An isoleucine flanked by two glycines stands at the start of a helix on the target, a DUF1697 domain-containing protein from Paracoccaceae. Nearby lie several strands and a glycine-rich loop, with exposed backbone and many arginines. The binder is a helical miniprotein of 79 residues. All structures here are predictions, and every verdict on binding is computed from their interfaces rather than measured.

Target sequence: MTVWVCLLRGVNVGGANRLPMPEFRALLADLGLPGAVSHIQSGNAVFRAAEAPEVLAARISHGLARRFGIATPVLLRSLAQIEAALAANPFPEAAPTALHFFFLGNGLSDDLQVSLQARAVDGETLVVANDLAWLHAPVGIGRSRLAEALGRLKLPVTARNLRTVQALAKIARTLP

Starting binder: VDKEALEQLIEVFKYDSYSPKDARVEVLLQLVEEEISEKDQEKAFKAYEKYAKKVEKNKGKPTKKDRKKVIKDLKKILG

Folding the sequences together gives this model.
Amino acid sequence: MTVWVCLLRGVNVGGANRLPMPEFRALLADLGLPGAVSHIQSGNAVFRAAEAPEVLAARISHGLARRFGIATPVLLRSLAQIEAALAANPFPEAAPTALHFFFLGNGLSDDLQVSLQARAVDGETLVVANDLAWLHAPVGIGRSRLAEALGRLKLPVTARNLRTVQALAKIARTLP
Amino acid sequence: VDKEALEQLIEVFKYDSYSPKDARVEVLLQLVEEEISEKDQEKAFKAYEKYAKKVEKNKGKPTKKDRKKVIKDLKKILG
């Protein structure tokens, strides 16, 4: 049994993707994932499962579409992957609200990484490792050209700040 | 209590193009959830939802009127 962190893109931020967290937890239970714990309204859930992450993501994606009419990327990371992401954080002195984890469905090509980094303004920095990018935006993400460009990528992507990632790791460590 | 994320969200609508997948808006809405009361959160999310629906109907292109409306609604929450 692996502890998985499920990250949805763009739920409860307006638009068509309204998803009450109690209903998301009920869906997960009906999909064979009982006892899931959600965190805040942005589509974060933690649960145990034995299946491969690809199978879980497809099952959750289909359930969201069928029950709620929601078509959005479903990204999964194990507790081990979340802990590795926290440990490898290249910005250990950054304020938790200035450091953002961009979880990617696919790795970024070297050319795309160079193109993204060239957009940096106001001292922001992007570091990429496989299917994860860390964005340090010292003046705030609202002015970030890197965050804007990351959000326009044609691959699945979703972002969480460091405080949220730390909270998800804590929930995952203490899951019954 | 500092409402920094709400102020940054207002700036995104005031001075920048909105993208339907703008990660800045998504992260800022997460941070705003921590800054303001649950009642004010509902107002902020409703204001953004109305804006996002109008942008979608206009093929992803917000109008100046749409931007002014969402900014006005969000500013009421600043106090």

The binder's second helix supplies most of the starting contacts. Its R24, V27 and L28 gather around that isoleucine, target I141, while its L29 meets target V13 in the loop. Each mutant is made from, and compared with, the best design so far, called the working design.

The first mutant is K21A+R24L. Binder K21, in a loop, only grazes target R9, whereas R24 lies against target I141, G142, A147 and E148 and hydrogen-bonds to the G142 backbone. The calculation disfavors the pair, and no reliable complex emerges. Leucine cannot replace arginine's side-chain hydrogen bonding, a plausible cost, though the two mutations are not separated.

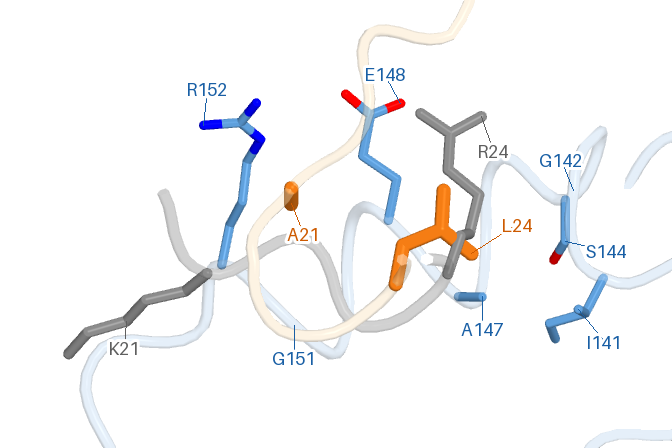
R24L and K21A near target I141, G142, A147 and E148, with old side chains gray, new ones orange and target residues blue. These views use one predicted model apiece and draw its polar contacts as dashes; the text follows the consensus of the predictions, so the two can differ.

In D22E+Q30N, a loop aspartate that skims target E148 is lengthened, and a second-helix glutamine that rests on target S42 and bonds to the A159 backbone is shortened. This mutant is expected to be a weaker binder, and its placement is uncertain. Asparagine may fall short of the strand, or the longer acid may approach E148 too closely.

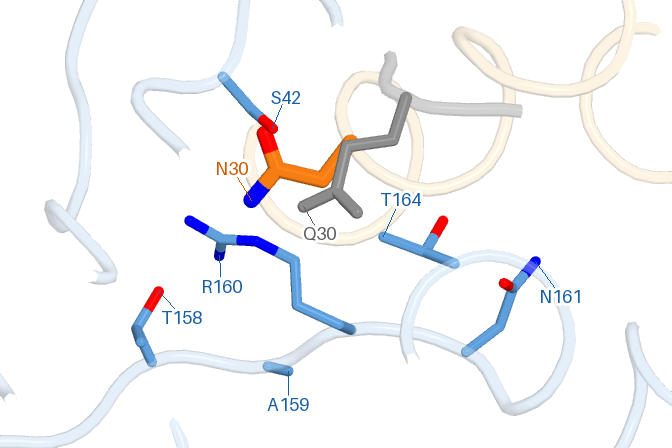
Q30N beside target S42, A159, R160 and N161.

L29P replaces the second-helix leucine that leans on target V13. It is strongly disfavored by the calculation, which finds no dependable pose. Proline lacks the amide hydrogen a helix needs, so it probably distorts the main contact helix as well as removing a nonpolar contact.

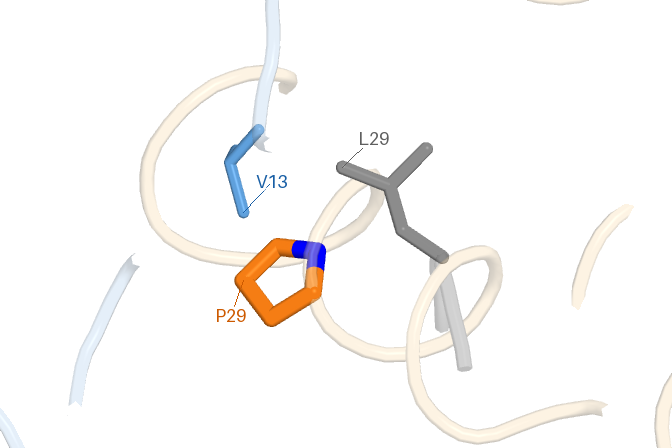
L29P next to target V13.

K21G, on its own, removes the loop lysine that brushes target R9. A stronger binder is expected, and this becomes the working design. The backbone of G21 now hydrogen-bonds to R9. Glycine's flexibility may let the loop turn toward the arginine, with no positive side chain left to oppose it.

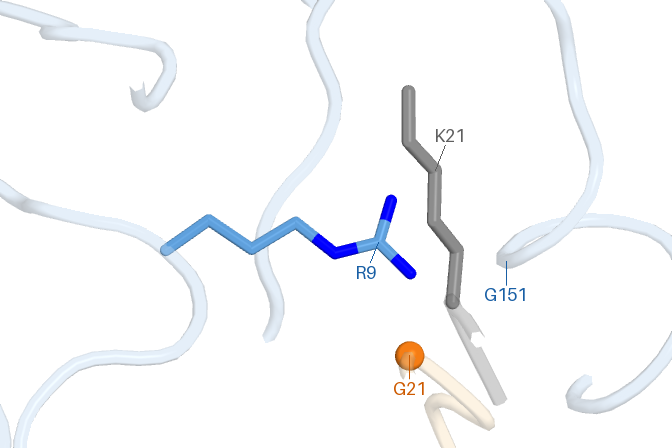
K21G with target R9 and G151.

F45T puts a small polar residue on the third helix, where phenylalanine makes only glancing contact with target N12. The calculation favors it by a wide margin, and it joins K21G in the working design. T45 settles against N12. Binder G21 and E26 both release target R9, while E26 gains a bond to the target's G10 backbone and binder V27 packs against target A159. Removing the bulky ring seems to let the whole binder seat differently.

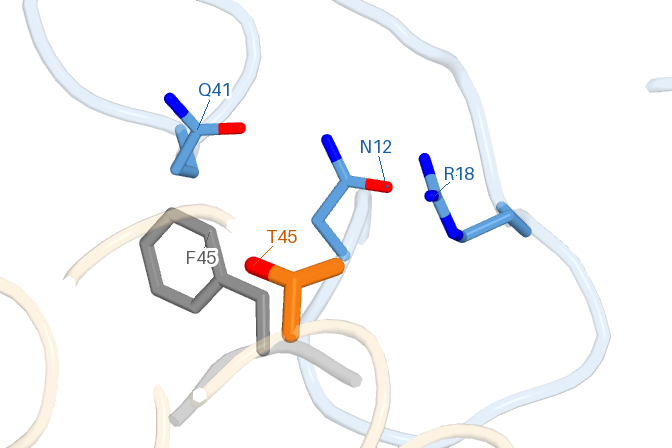
F45T near target N12, R18 and Q41, with the old binder laid onto the new pose.

E26P+L28A alters two residues of the second helix. Binder E26 now hydrogen-bonds to target T158 and the backbones of G10 and A159, and forms a salt bridge with R160; L28 covers target I141. The mutant is expected to be a much weaker binder, and it cannot be docked with confidence. Proline can make none of those side-chain bonds and may strain the helix, although the alanine could contribute too.

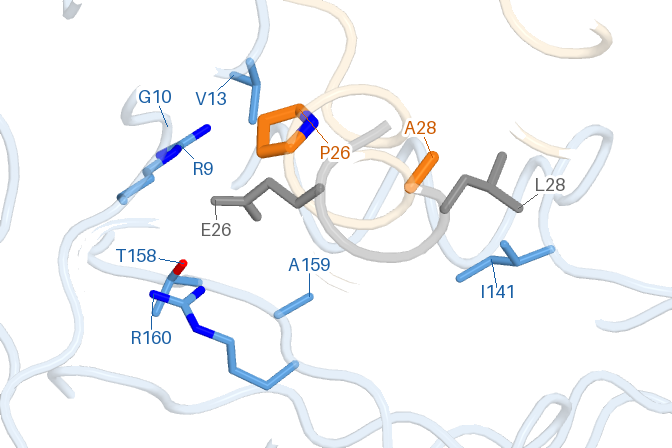
E26P and L28A among target G10, I141, T158, A159 and R160, with the mutant laid onto the earlier design's pose.

S19K+E26P combines the same replacement of the glutamate with a mutation at a loop serine that has no lasting target contact. The calculation strongly disfavors it, again without a trustworthy pose. Since S19 contributes no steady contact, the loss of the bonds made by E26 is the likelier cause.

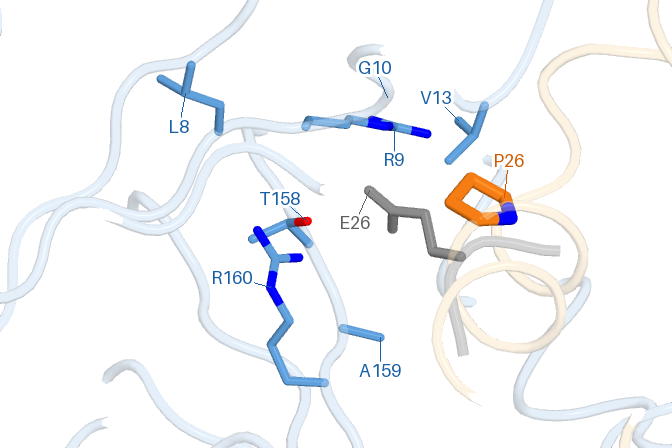
E26P facing target G10, T158, A159 and R160.

L28A alone trims the leucine lying on target I141. The expectation is a weaker binder. Alanine scarcely reaches I141, and binder R24 loses its bond to the target's G142 backbone and its salt bridge with E148, although binder E4 gains a bond to target T97. In this background, the leucine may help hold R24 in place.

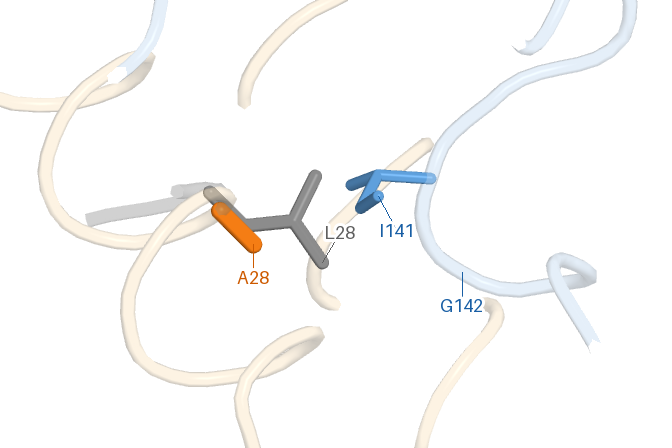
L28A beside target I141 and G142.

E26P+E49S removes two acids: the glutamate tied to target G10, T158, A159 and R160, and a third-helix glutamate salt-bridged to target R18. It is heavily disfavored by the calculation. The binder shifts, leaving P26 in faint contact with target V13 and S49 bonded to the target's G15 backbone. Binder R24 comes off target I141, and V27 off target H100. The proline, shared with two other poorly rated mutants, is the main suspect.

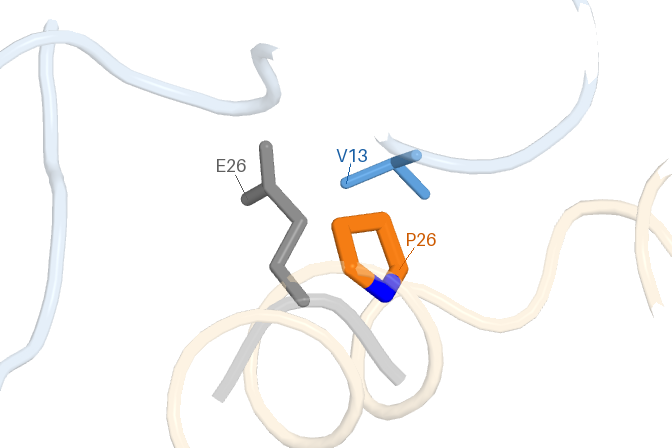
E26P near target V13, with the old binder laid onto the new pose.

E49R reverses the charge of the residue paired with target R18. A far weaker binder is expected. The new arginine lies on target G14, close to the positive charge of R18, and distant bonds disappear, including those from binder Q30 to the target's N161 backbone and from binder E34 to target H39. Repulsion between the arginines probably unsettles the interface.

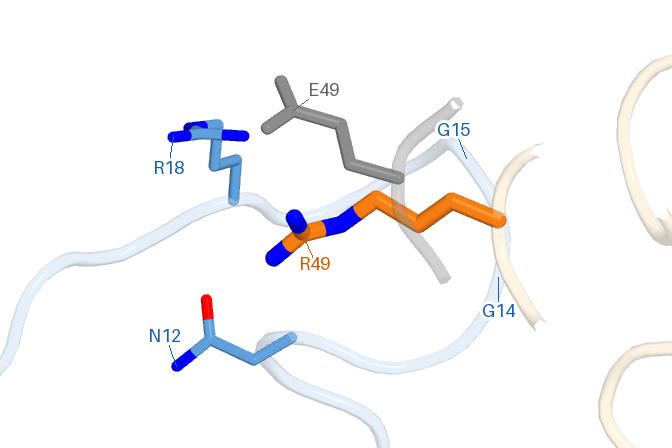
E49R with target N12, G14, G15 and R18.

L28A+E49S shortens both the leucine on target I141 and the glutamate paired with target R18. The calculation favors the combination, and both mutations enter the working design. A28 hardly meets I141, and S49 has no persistent partner. Elsewhere, binder E4 and Q8 bond to target T97, and T45 gains contact with target Q41.

Because L28A alone is disfavored, serine evidently helps in the alanine background, though it is never tested by itself. The R18 salt bridge appears dispensable here, which suggests that the trouble with E49R is the added arginine. The local contacts do not explain the gain.

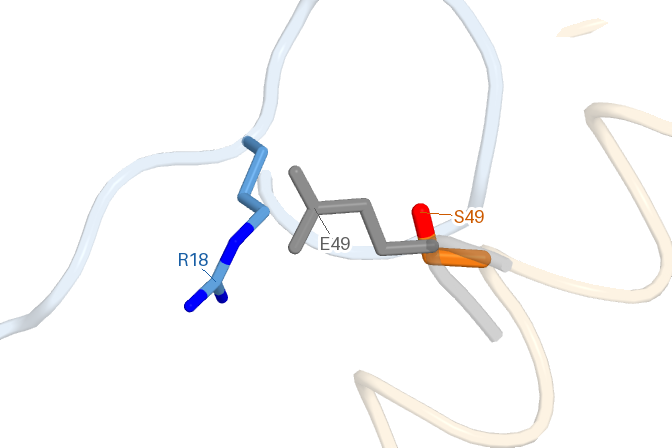
E49S opposite target R18.

E42L+Y48R changes the third helix, where binder E42 lightly touches target Q41 and Y48 lies across target V13 and G14. This mutant is expected to be a weaker binder. L42 does pack against target Q41, and R48 bonds to the target's N12 backbone, but binder E4 and Q8 lose target T97, and R24 loses its bond to G142. A flat ring may suit this loop better than a flexible cation, though either mutation could be responsible.

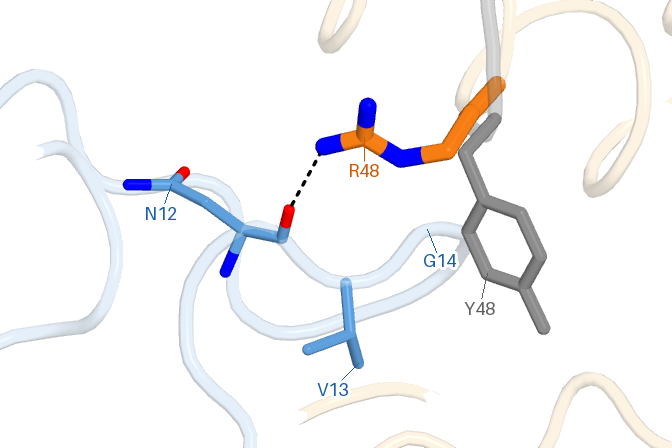
Y48R against target N12, V13 and G14.

E26F+T45I makes two polar positions hydrophobic. Binder E26 holds its bonds to target G10, T158, A159 and R160 and also touches V13, while T45 rests on target N12 and Q41. The pair is sharply disfavored by the calculation. F26 packs against target G10, V13, S42 and R160 but makes none of the polar bonds, and I45 has no stable contact. Packing seems a poor substitute for those bonds, although the isoleucine may share the blame.

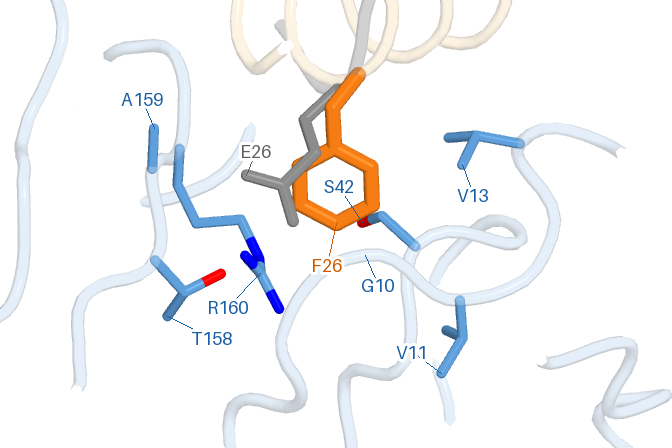
E26F among target G10, V13, S42 and R160.

E26L changes only the glutamate that links the target's G10 loop to its T158–R160 strand. The result is expected to be a much weaker binder, with no convincing pose. Leucine is comfortable in a helix, so the missing charge and hydrogen bonds offer a better explanation than a disrupted fold.

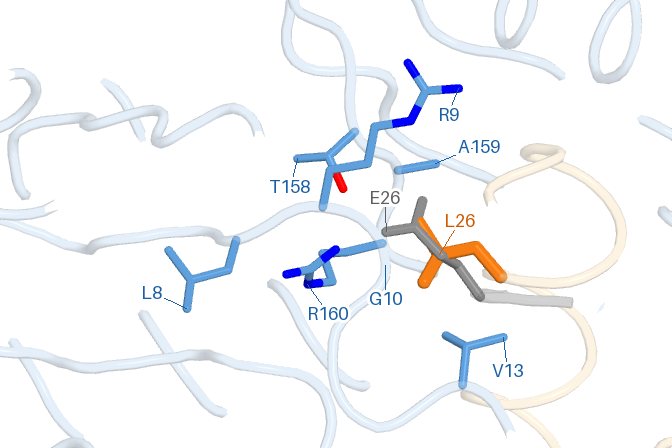
E26L between target G10, V13, T158 and R160.

E26Q+E38D keeps the shape of that glutamate without its charge, and shortens a third-helix acid salt-bridged to target R25. The calculation disfavors it by a large margin. Q26 retains only the contact with target V13, and D38 no longer holds R25. Both losses may count, but the amide's failure to keep the bonds of E26 suggests that this site needs a carboxylate.

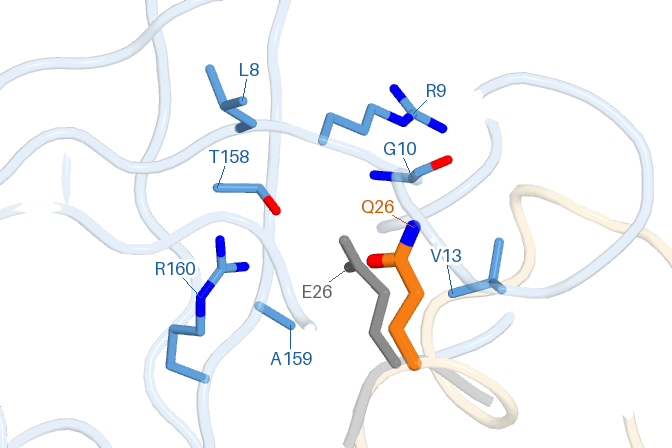
E26Q near target G10, V13, T158, A159 and R160.

The best design overall carries K21G+L28A+F45T+E49S. Its interface is predicted with confidence, and it is expected to be a far stronger binder than the starting design.

Final binder: VDKEALEQLIEVFKYDSYSPGDARVEVALQLVEEEISEKDQEKATKAYSKYAKKVEKNKGKPTKKDRKKVIKDLKKILG

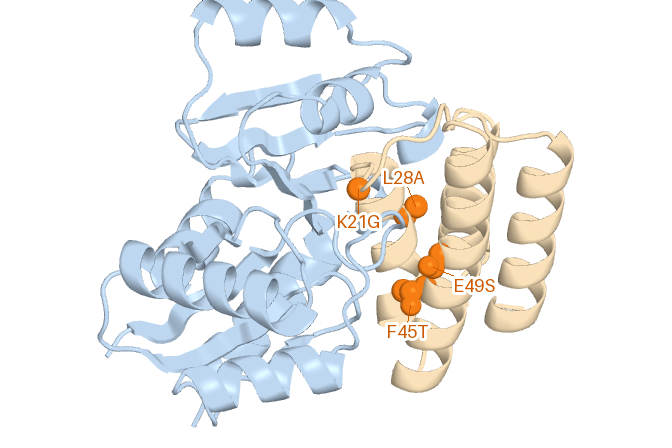
The whole final complex, with the target pale blue, the binder pale orange and side chains that differ from the start shown as orange spheres.

Against this target, the predictions favor an unbroken second helix with glutamate at binder position 26, bonding to target G10, T158, A159 and R160. Every mutant lacking it is strongly disfavored. Binder R24 and Q30 add long polar side chains that reach the target backbone, though each is only mutated in a pair. Nonpolar V27 and L29 cover target I141 and V13, and the ring of binder Y48 lies over target V13 and G14. Binder E11, E35 and E38 meet target R143, R163 and R25.

Around this core, the predictions favor small residues: glycine at binder position 21, threonine at 45, and alanine at 28 when serine accompanies it at 49. They argue against proline in the second helix, an uncharged residue at 26, a bulky ring at 45 and a positive side chain facing target R18.